Side-chain replacements in a nanobody against diaminopimelate epimerase

The target, diaminopimelate epimerase, has the sequence: KITVLDPSPFYCSVDMGVPDDSPEKIKAAQSYPIKNQEIEINGEKVTITSLFLGTIHTVVFVENAREEVWKKRGELICHHPLFKEKTNVNFVEVVNEQELTVRTYERGVGWTLACGTGCCASYAVAKETGKISADQVVVHLEQGDLMISGEDTIQMAGPA

The starting nanobody has the sequence: EVQLVESGGGLVQAGGSLRLSCAASGFTIRVSFIYWYRQAPGKEREWVAAISFSGTTKYADSVKGRFTISRDNSKNTVYLQMNSLKPEDTAVYYCNVVTFGKSGLEEHYWGQGTQVTVSS

This is the structural model for those sequences.
Amino acid sequence: KITVLDPSPFYCSVDMGVPDDSPEKIKAAQSYPIKNQEIEINGEKVTITSLFLGTIHTVVFVENAREEVWKKRGELICHHPLFKEKTNVNFVEVVNEQELTVRTYERGVGWTLACGTGCCASYAVAKETGKISADQVVVHLEQGDLMISGEDTIQMAGPA
Amino acid sequence: EVQLVESGGGLVQAGGSLRLSCAASGFTIRVSFIYWYRQAPGKEREWVAAISFSGTTKYADSVKGRFTISRDNSKNTVYLQMNSLKPEDTAVYYCNVVTFGKSGLEEHYWGQGTQVTVSS
Repeated sequence: KITVLDPSPFYCSVDMGVPDDSPEKIKAAQSYPIKNQEIEINGEKVTITSLFLGTIHTVVFVENAREEVWKKRGELICHHPLFKEKTNVNFVEVVNEQELTVRTYERGVGWTLACGTGCCASYAVAKETGKISADQVVVHLEQGDLMISGEDTIQMAGPA
Repeated sequence: EVQLVESGGGLVQAGGSLRLSCAASGFTIRVSFIYWYRQAPGKEREWVAAISFSGTTKYADSVKGRFTISRDNSKNTVYLQMNSLKPEDTAVYYCNVVTFGKSGLEEHYWGQGTQVTVSS
């Protein structure tokens, strides 16, 4: 749903819906939600949280989301047996209470420059797991920035 | 409490310059869209310039090339640099901030305005 809020000048705000962590919706190979759960990839442990928001998203909190290492790790997590239909993988750096940096490996596509639903999922997970308490954040993507907001229903806004 | 205070207005000769400031308190401009509007006596309020949280800018055709909007997040302040001023730029200039709250619905805040008068 796209809303034009101010015709001169204007920005667009999109209602991205309500996140859903049910194992059935994310096609998890377990009967309970994936929340702050450790998995192993290539002999190393990584903590993940997964939810559905438009598609299947998995979030990994990292110290620096801009590192090249995440491209390989994103591929490995995407193909982990826990995900019966694979998952998008969002590497999230919490810059401060109102800013996140997100880099995404998209299932079926690979490393991408922008992923709107991934930014929204990252915000939702950051709030749910207590990494932030703010009701709106700026998310820094390689291609540009988005503003993500909301408590229950997630809104994504940017310049039109 | 959210407050916006415009300053920097005044009387200037045509061709001159002024720099307007909009200082915000009670929220951070980092997560907002910010606009300048103006209203001349007997006319409707019109949009002048906008700057996004990411630094993207837009201008009304009547001010392009003469006005520049900018922001300083560390001072929580937005600026409007006005060059090559014309008598038709005479107006009260208003700062408008759009934020999104818990519900994700937009909230608008306005300052009290600052008068700009351009004499010929």

The site combines target strand residues, including Tyr11, Gln136, Val138, Met147 and Ala157, with loop residues such as Pro7 and Phe10. The nanobody approaches with its three variable loops, CDR1 to CDR3, and some framework. All structures and binding effects described here are calculated, not observed.

Numbering is sequential along each chain and follows no antibody scheme. Every replacement is in the nanobody, and each design is built on and compared with the baseline, the best design so far.

The first design makes the replacement Val31Phe in CDR1, where valine rests against the target's Gln98 and Gln136. It is predicted to bind more tightly and becomes the baseline. The ring keeps both contacts and reaches the target's Val137 and Met147, probably burying nonpolar surface that valine covers less well.

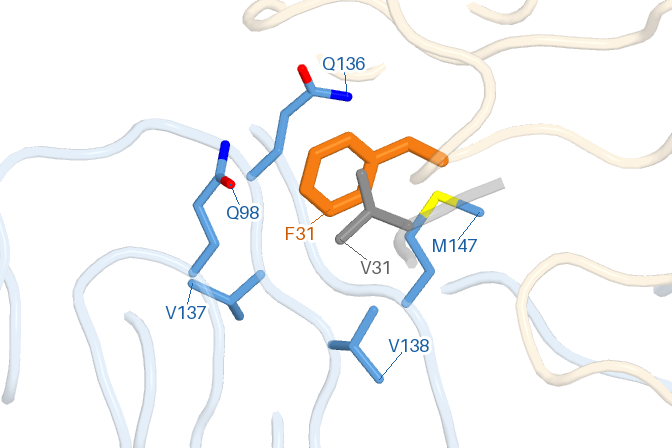
Val31Phe near the target's Gln98, Gln136, Val137, Val138 and Met147, with the old side chain gray, the new one orange and the target blue. Throughout, dashed lines are the polar contacts of just the one model drawn; the text goes by what most predictions agree on, which may be fewer bonds.

Phe100Tyr adds a hydroxyl to a CDR3 ring that lies against the target's Tyr11, Ser13, Met147 and Ala157, while its backbone hydrogen-bonds to Gln136. This design ranks far worse. Tyrosine keeps the backbone bond but loses the target's Tyr11 and Ser13, suggesting that this largely nonpolar spot accommodates a hydroxyl poorly.

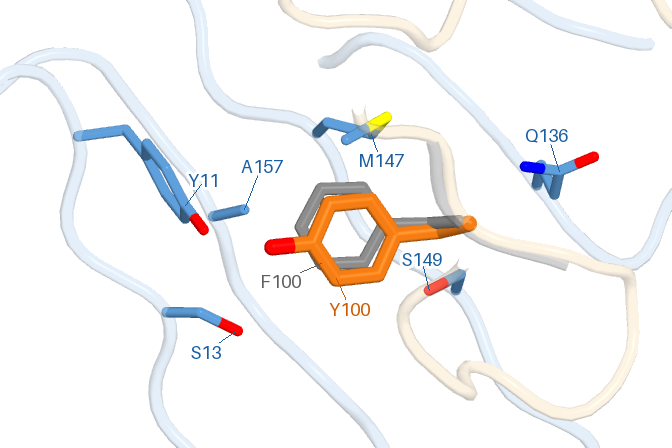
Phe100Tyr among the target's Tyr11, Ser13, Gln136, Met147 and Ala157.

The next design combines Arg30Gly in CDR1 with Ala50Gly and Ser52Phe in CDR2. Arg30 grazes the target's Gln98, Glu99 and Val138, while Ala50 and Ser52 meet its Phe10. Predicted binding is much worse, and the nanobody cannot be placed reliably. Crowding at Phe10 or added flexibility from the glycines could be responsible, but the effects cannot be separated.

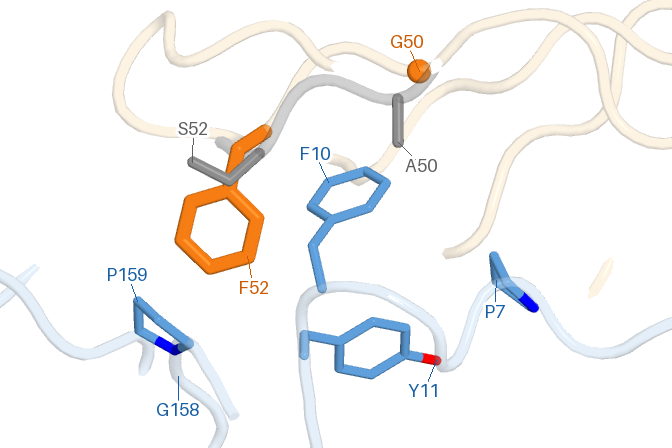
Ser52Phe and Ala50Gly with the target's Pro7, Phe10 and Tyr11.

Tyr35Phe removes the hydroxyl from a CDR1 ring that sits against the target's Phe10 and Tyr11. The design ranks better and is carried forward. Phe35 keeps those neighbors and adds the target's Pro7, while the nanobody's Tyr37, Glu44 and Glu46 gain contacts with the target's Pro7, Leu5 and Thr3, respectively. A wholly nonpolar ring probably settles more easily against this loop.

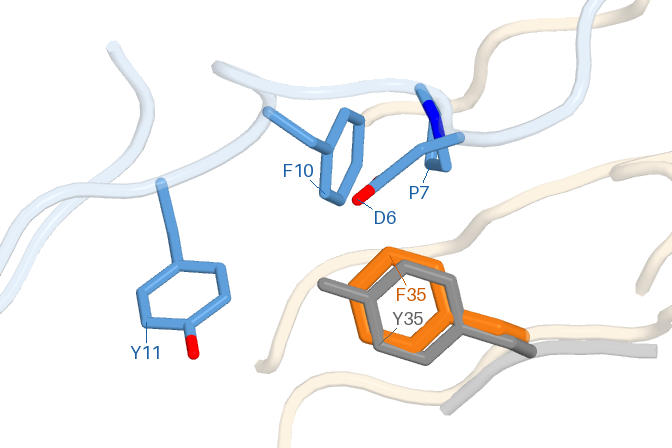
Tyr35Phe beside the target's Pro7, Phe10 and Tyr11.

Thr99Asn changes a CDR3 residue with no lasting target contact. Predicted binding is about the same, so threonine stays. Asparagine also makes no steady contact, and the gains and losses elsewhere, including a new backbone hydrogen bond from the nanobody's Gly101 to the target's Gln136, seem to have little net effect.

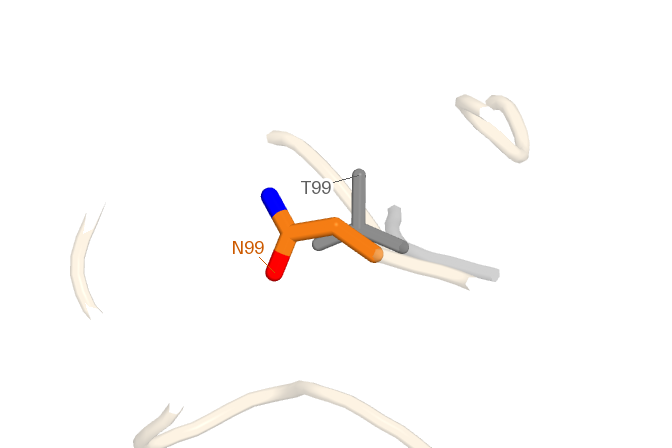
Thr99Asn, with no target residue close enough to be drawn.

Thr57Ile in CDR2 is then joined with Val98Tyr and Phe100Leu in CDR3. Thr57 brushes the target's Phe10, Val98 touches its Tyr11, and Phe100 now covers its Ser13, Met147 and Ala157. The design is predicted to bind more weakly. The nanobody shifts: Ile57 has no steady partner, Tyr98 meets the target's Leu5, and Leu100 extends toward its Ile148, Ser149 and Gln155. The nanobody's Phe35 loses the target's Tyr11, so the new contacts may come at the expense of better ones.

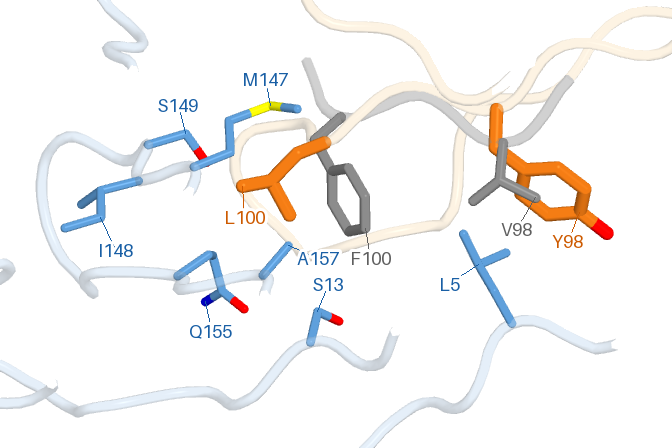
Phe100Leu and Val98Tyr with the target's Leu5, Met147, Ile148, Ser149 and Ala157.

Another design combines Phe31Val, Val98Met and Lys102His. Phe31 spans the target's Gln98, Gln136, Val137, Val138 and Met147, and Val98 touches its Tyr11. Lys102, in CDR3, contacts the target's Asp135, forms a salt bridge with Glu151 and makes a backbone hydrogen bond to Gly150. The combination ranks worse. Val31 retains the ring's neighbors and Met98 adds the target's Met147, but His102 has only a hydrogen bond to Asp135. Both the smaller side chain at 31 and the lost lysine interactions may contribute.

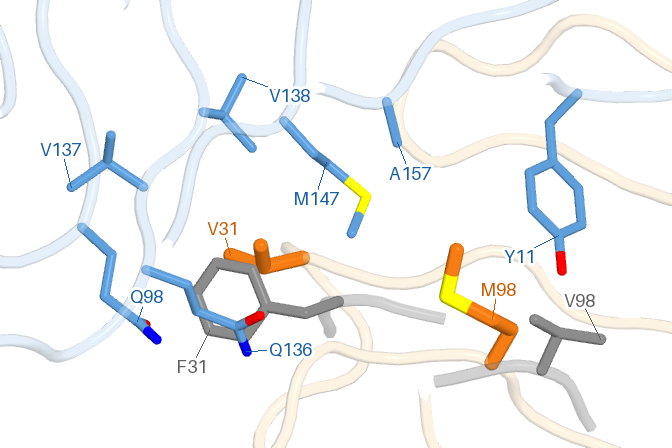
Phe31Val and Val98Met near the target's Tyr11, Gln136, Val137, Val138 and Met147.

Gly101Ser adds a small side chain in CDR3, where glycine only skims the target's Gln136 and Ser149. The ranking hardly moves, and the baseline stands. Serine is just as loosely engaged, which suggests room for a side chain but little for it to grip.

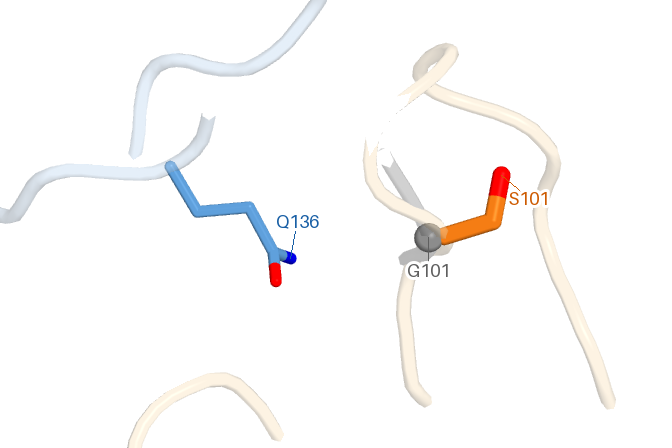
Gly101Ser beside the target's Gln136.

Phe100Ala removes the ring that covers the target's Ser13, Met147 and Ala157. This design is predicted to bind far more weakly. Alanine keeps the backbone bond to the target's Gln136 but packs only against Met147, and the nanobody's Lys102 loses its hold on the target's Asp135 and Gly150. The ring apparently both fills space and steadies the neighboring loop.

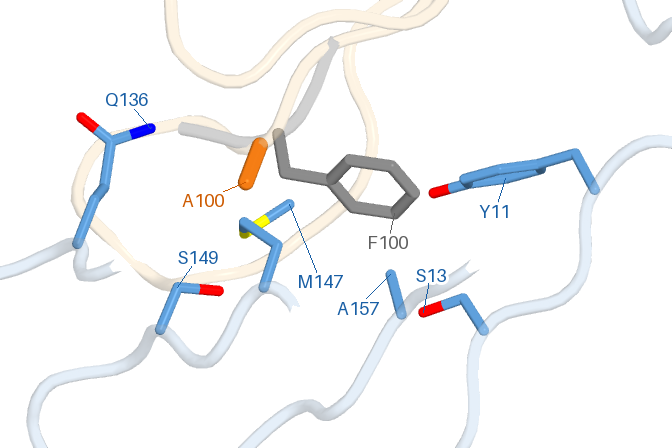
Phe100Ala among the target's Ser13, Gln136, Met147 and Ala157.

Phe100Thr puts a short, branched, polar side chain in place of the same ring. The design ranks worse. Threonine adds a hydrogen bond to the target's Gln136 but gives up the packing against Ser13, Met147 and Ala157. The extra bond seems insufficient payment for the uncovered surface.

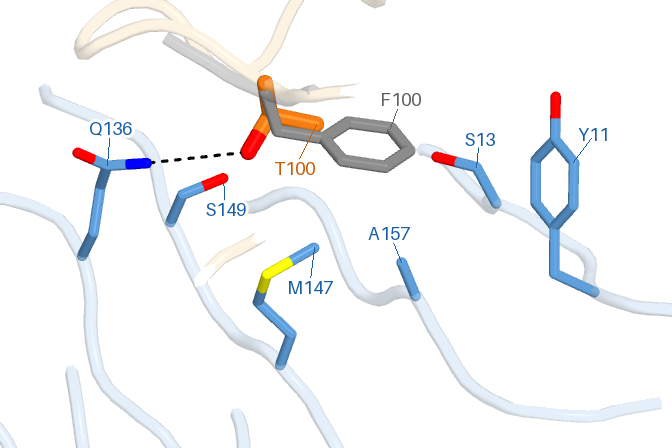
Phe100Thr with the target's Ser13, Gln136, Met147 and Ala157.

Phe100Asn offers an amide to the target surface under that ring. Predicted binding is far worse. Asparagine keeps the target's Met147 and the backbone bond to Gln136, and hydrogen-bonds to Ser149, but loses Ser13 and Ala157. Again a polar bond appears to be a poor substitute for nonpolar bulk, although the contacts do not explain why threonine costs less.

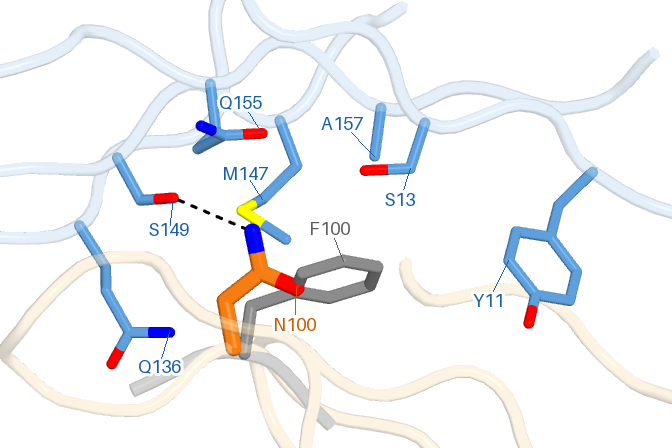
Phe100Asn with the target's Gln136, Met147, Ser149 and Ala157.

Ile51Asn alters a CDR2 residue that has only glancing contact with the target's Phe10. The design is predicted to bind worse. Asparagine's contact is equally marginal, so it offers no direct explanation. This isoleucine usually points into a nanobody's core, and a polar substitute may unsettle the loop.

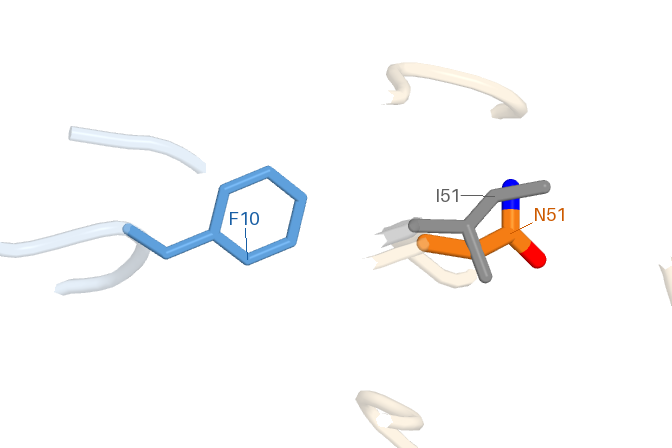
Ile51Asn near the target's Phe10.

Gly101Asn places an amide where glycine lightly meets the target's Gln136 and Ser149. It ranks about level with the baseline and is not kept. Like serine, asparagine gains no firm partner, consistent with a position that tolerates small polar groups.

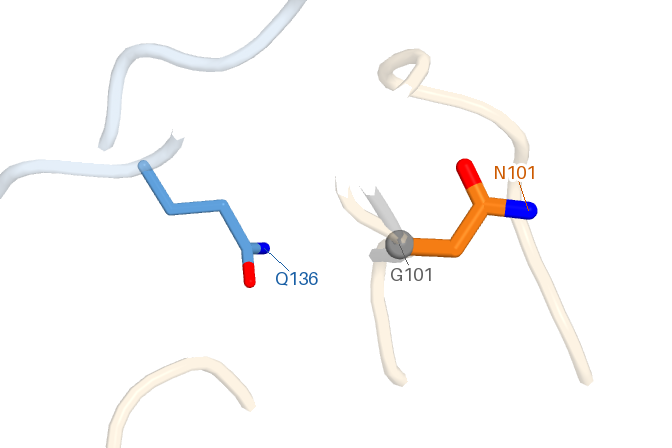
Gly101Asn beside the target's Gln136.

Phe31Leu substitutes an aliphatic side chain for the ring spanning the target's Gln98, Gln136, Val137, Val138 and Met147. Weaker binding is predicted. Leucine holds only Gln136 and Met147. Together with the valine results, this suggests that the patch rewards a broad, flat ring beyond hydrophobicity alone.

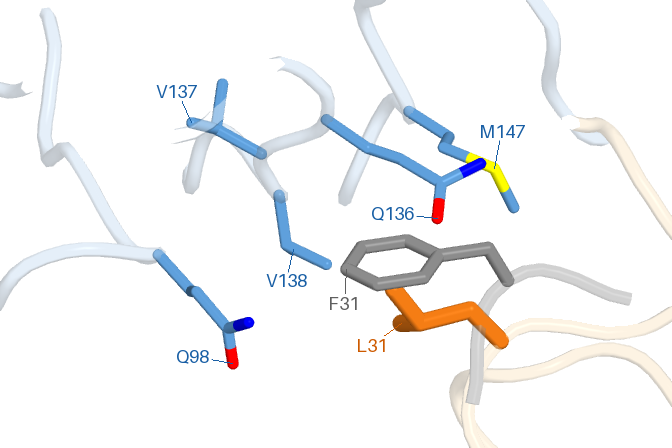
Phe31Leu with the target's Gln98, Gln136, Val137, Val138 and Met147.

Ser32Leu in CDR1 comes next, together with Val98Ile and Glu106Pro in CDR3. Ser32 grazes the target's Met147, while Val98 and Glu106 both touch its Tyr11, the glutamate also through a hydrogen bond. The design ranks much worse. Leu32 brushes the target's Gln136, Ile98 moves to its Leu5 and Pro106 to its Thr3, and the nanobody's Phe31 loses packing against the target's Gln136, Val137 and Met147. Both loops seem disturbed, though no single replacement can be blamed.

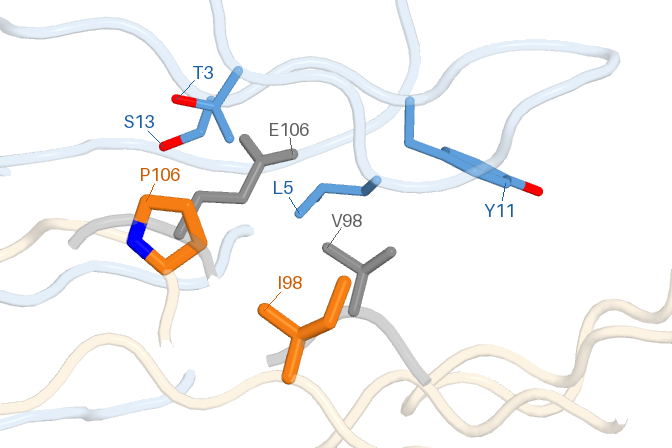
Glu106Pro and Val98Ile with the target's Thr3, Leu5, Tyr11 and Ser13.

Phe33Tyr in CDR1 is combined with Thr99Asn and Leu105Glu in CDR3. Phe33 lies against the target's Phe10, Tyr11 and Gly158, whereas Thr99 and Leu105 have no steady partners. This design is predicted to bind better, and all three replacements enter the baseline. Tyr33 keeps the target's Phe10 and Tyr11 but not Gly158, and Asn99 and Glu105 remain unengaged. The nanobody's Phe100 regains the target's Tyr11, and its Gly101 backbone bonds to the target's Gln136. Those gains also accompanied Thr99Asn alone, without benefit, so the contacts leave the improvement unexplained.

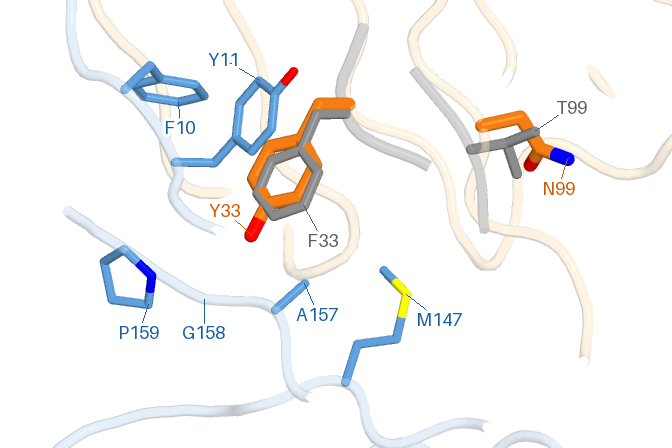
Phe33Tyr and Thr99Asn with the target's Phe10, Tyr11, Met147 and Gly158.

Ser52Thr adds a methyl group to a CDR2 residue resting on the target's Phe10. The design ranks worse. Threonine keeps that contact and nothing else visibly changes. Space here may be tight, which would also fit the earlier design containing Ser52Phe, but the contacts do not establish it.

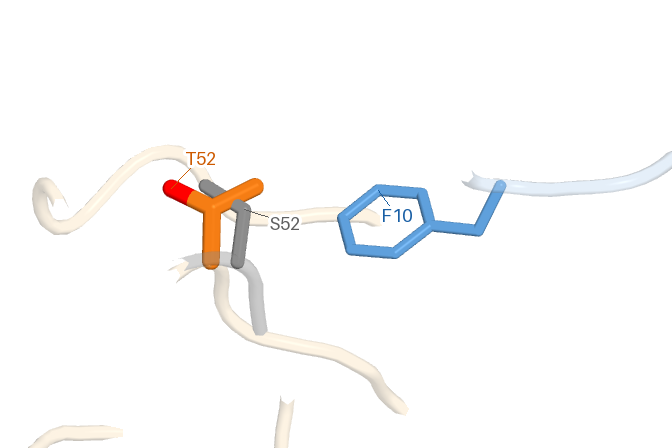
Ser52Thr against the target's Phe10.

Tyr33Glu in CDR1 is paired with two CDR3 replacements, Phe100Ser and Gly104Asp. Tyr33 contacts the target's Phe10 and Tyr11, Phe100 covers its Tyr11, Ser13, Met147 and Ala157, and Gly104 skims its Ser13, Ser149 and Gln155. Predicted binding is far weaker, and no dependable binding arrangement emerges. Losing Phe100 is costly in every earlier case, and removing another ring while adding negative charges may compound the loss.

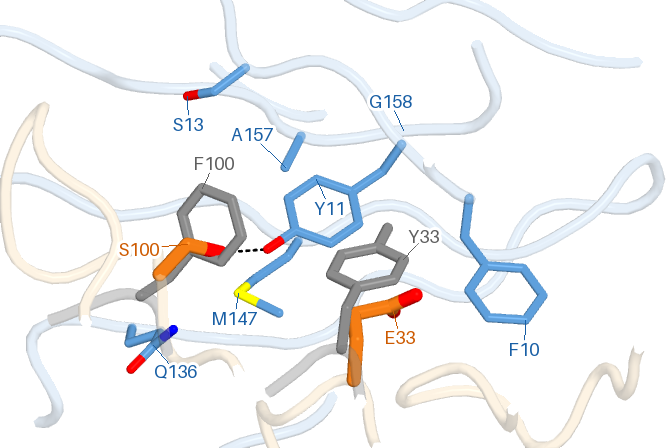
Phe100Ser and Tyr33Glu with the target's Phe10, Tyr11, Met147 and Ala157.

The best design overall carries Val31Phe, Phe33Tyr, Tyr35Phe, Thr99Asn and Leu105Glu. It ranks far better than the start, and its interface is predicted with confidence.

Its sequence is: EVQLVESGGGLVQAGGSLRLSCAASGFTIRFSYIFWYRQAPGKEREWVAAISFSGTTKYADSVKGRFTISRDNSKNTVYLQMNSLKPEDTAVYYCNVVNFGKSGEEEHYWGQGTQVTVSS

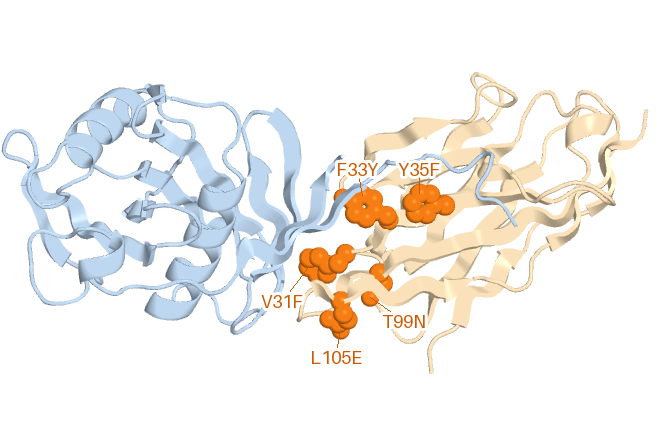
The final complex, with the target pale blue, the nanobody pale orange and side chains that differ from the start as orange spheres.

Against this target, the predictions favor aromatic side chains on two neighboring surfaces. On the strands around the target's Met147, they favor phenylalanine at nanobody positions 31 and 100, with Phe53, never varied, also covering the target's Val138, Asp145 and Leu146. Around the target's Pro7, Phe10 and Tyr11, they favor phenylalanine at nanobody position 35, a ring at 33 and serine over threonine at 52.

Polar links accompany this packing, though none is tested alone: the nanobody's Arg30 pairs with the target's Glu99, its Glu106 bonds to the target's Tyr11, and its CDR3 backbone bonds to the target's Gln136 and Gly150. Nanobody positions 99 and 101 tolerate the small polar residues tried. The predictions disfavor smaller side chains at 31 or 100, a ring hydroxyl at 35 or 100, asparagine at 51, and trading nonpolar coverage at 100 for a hydrogen bond.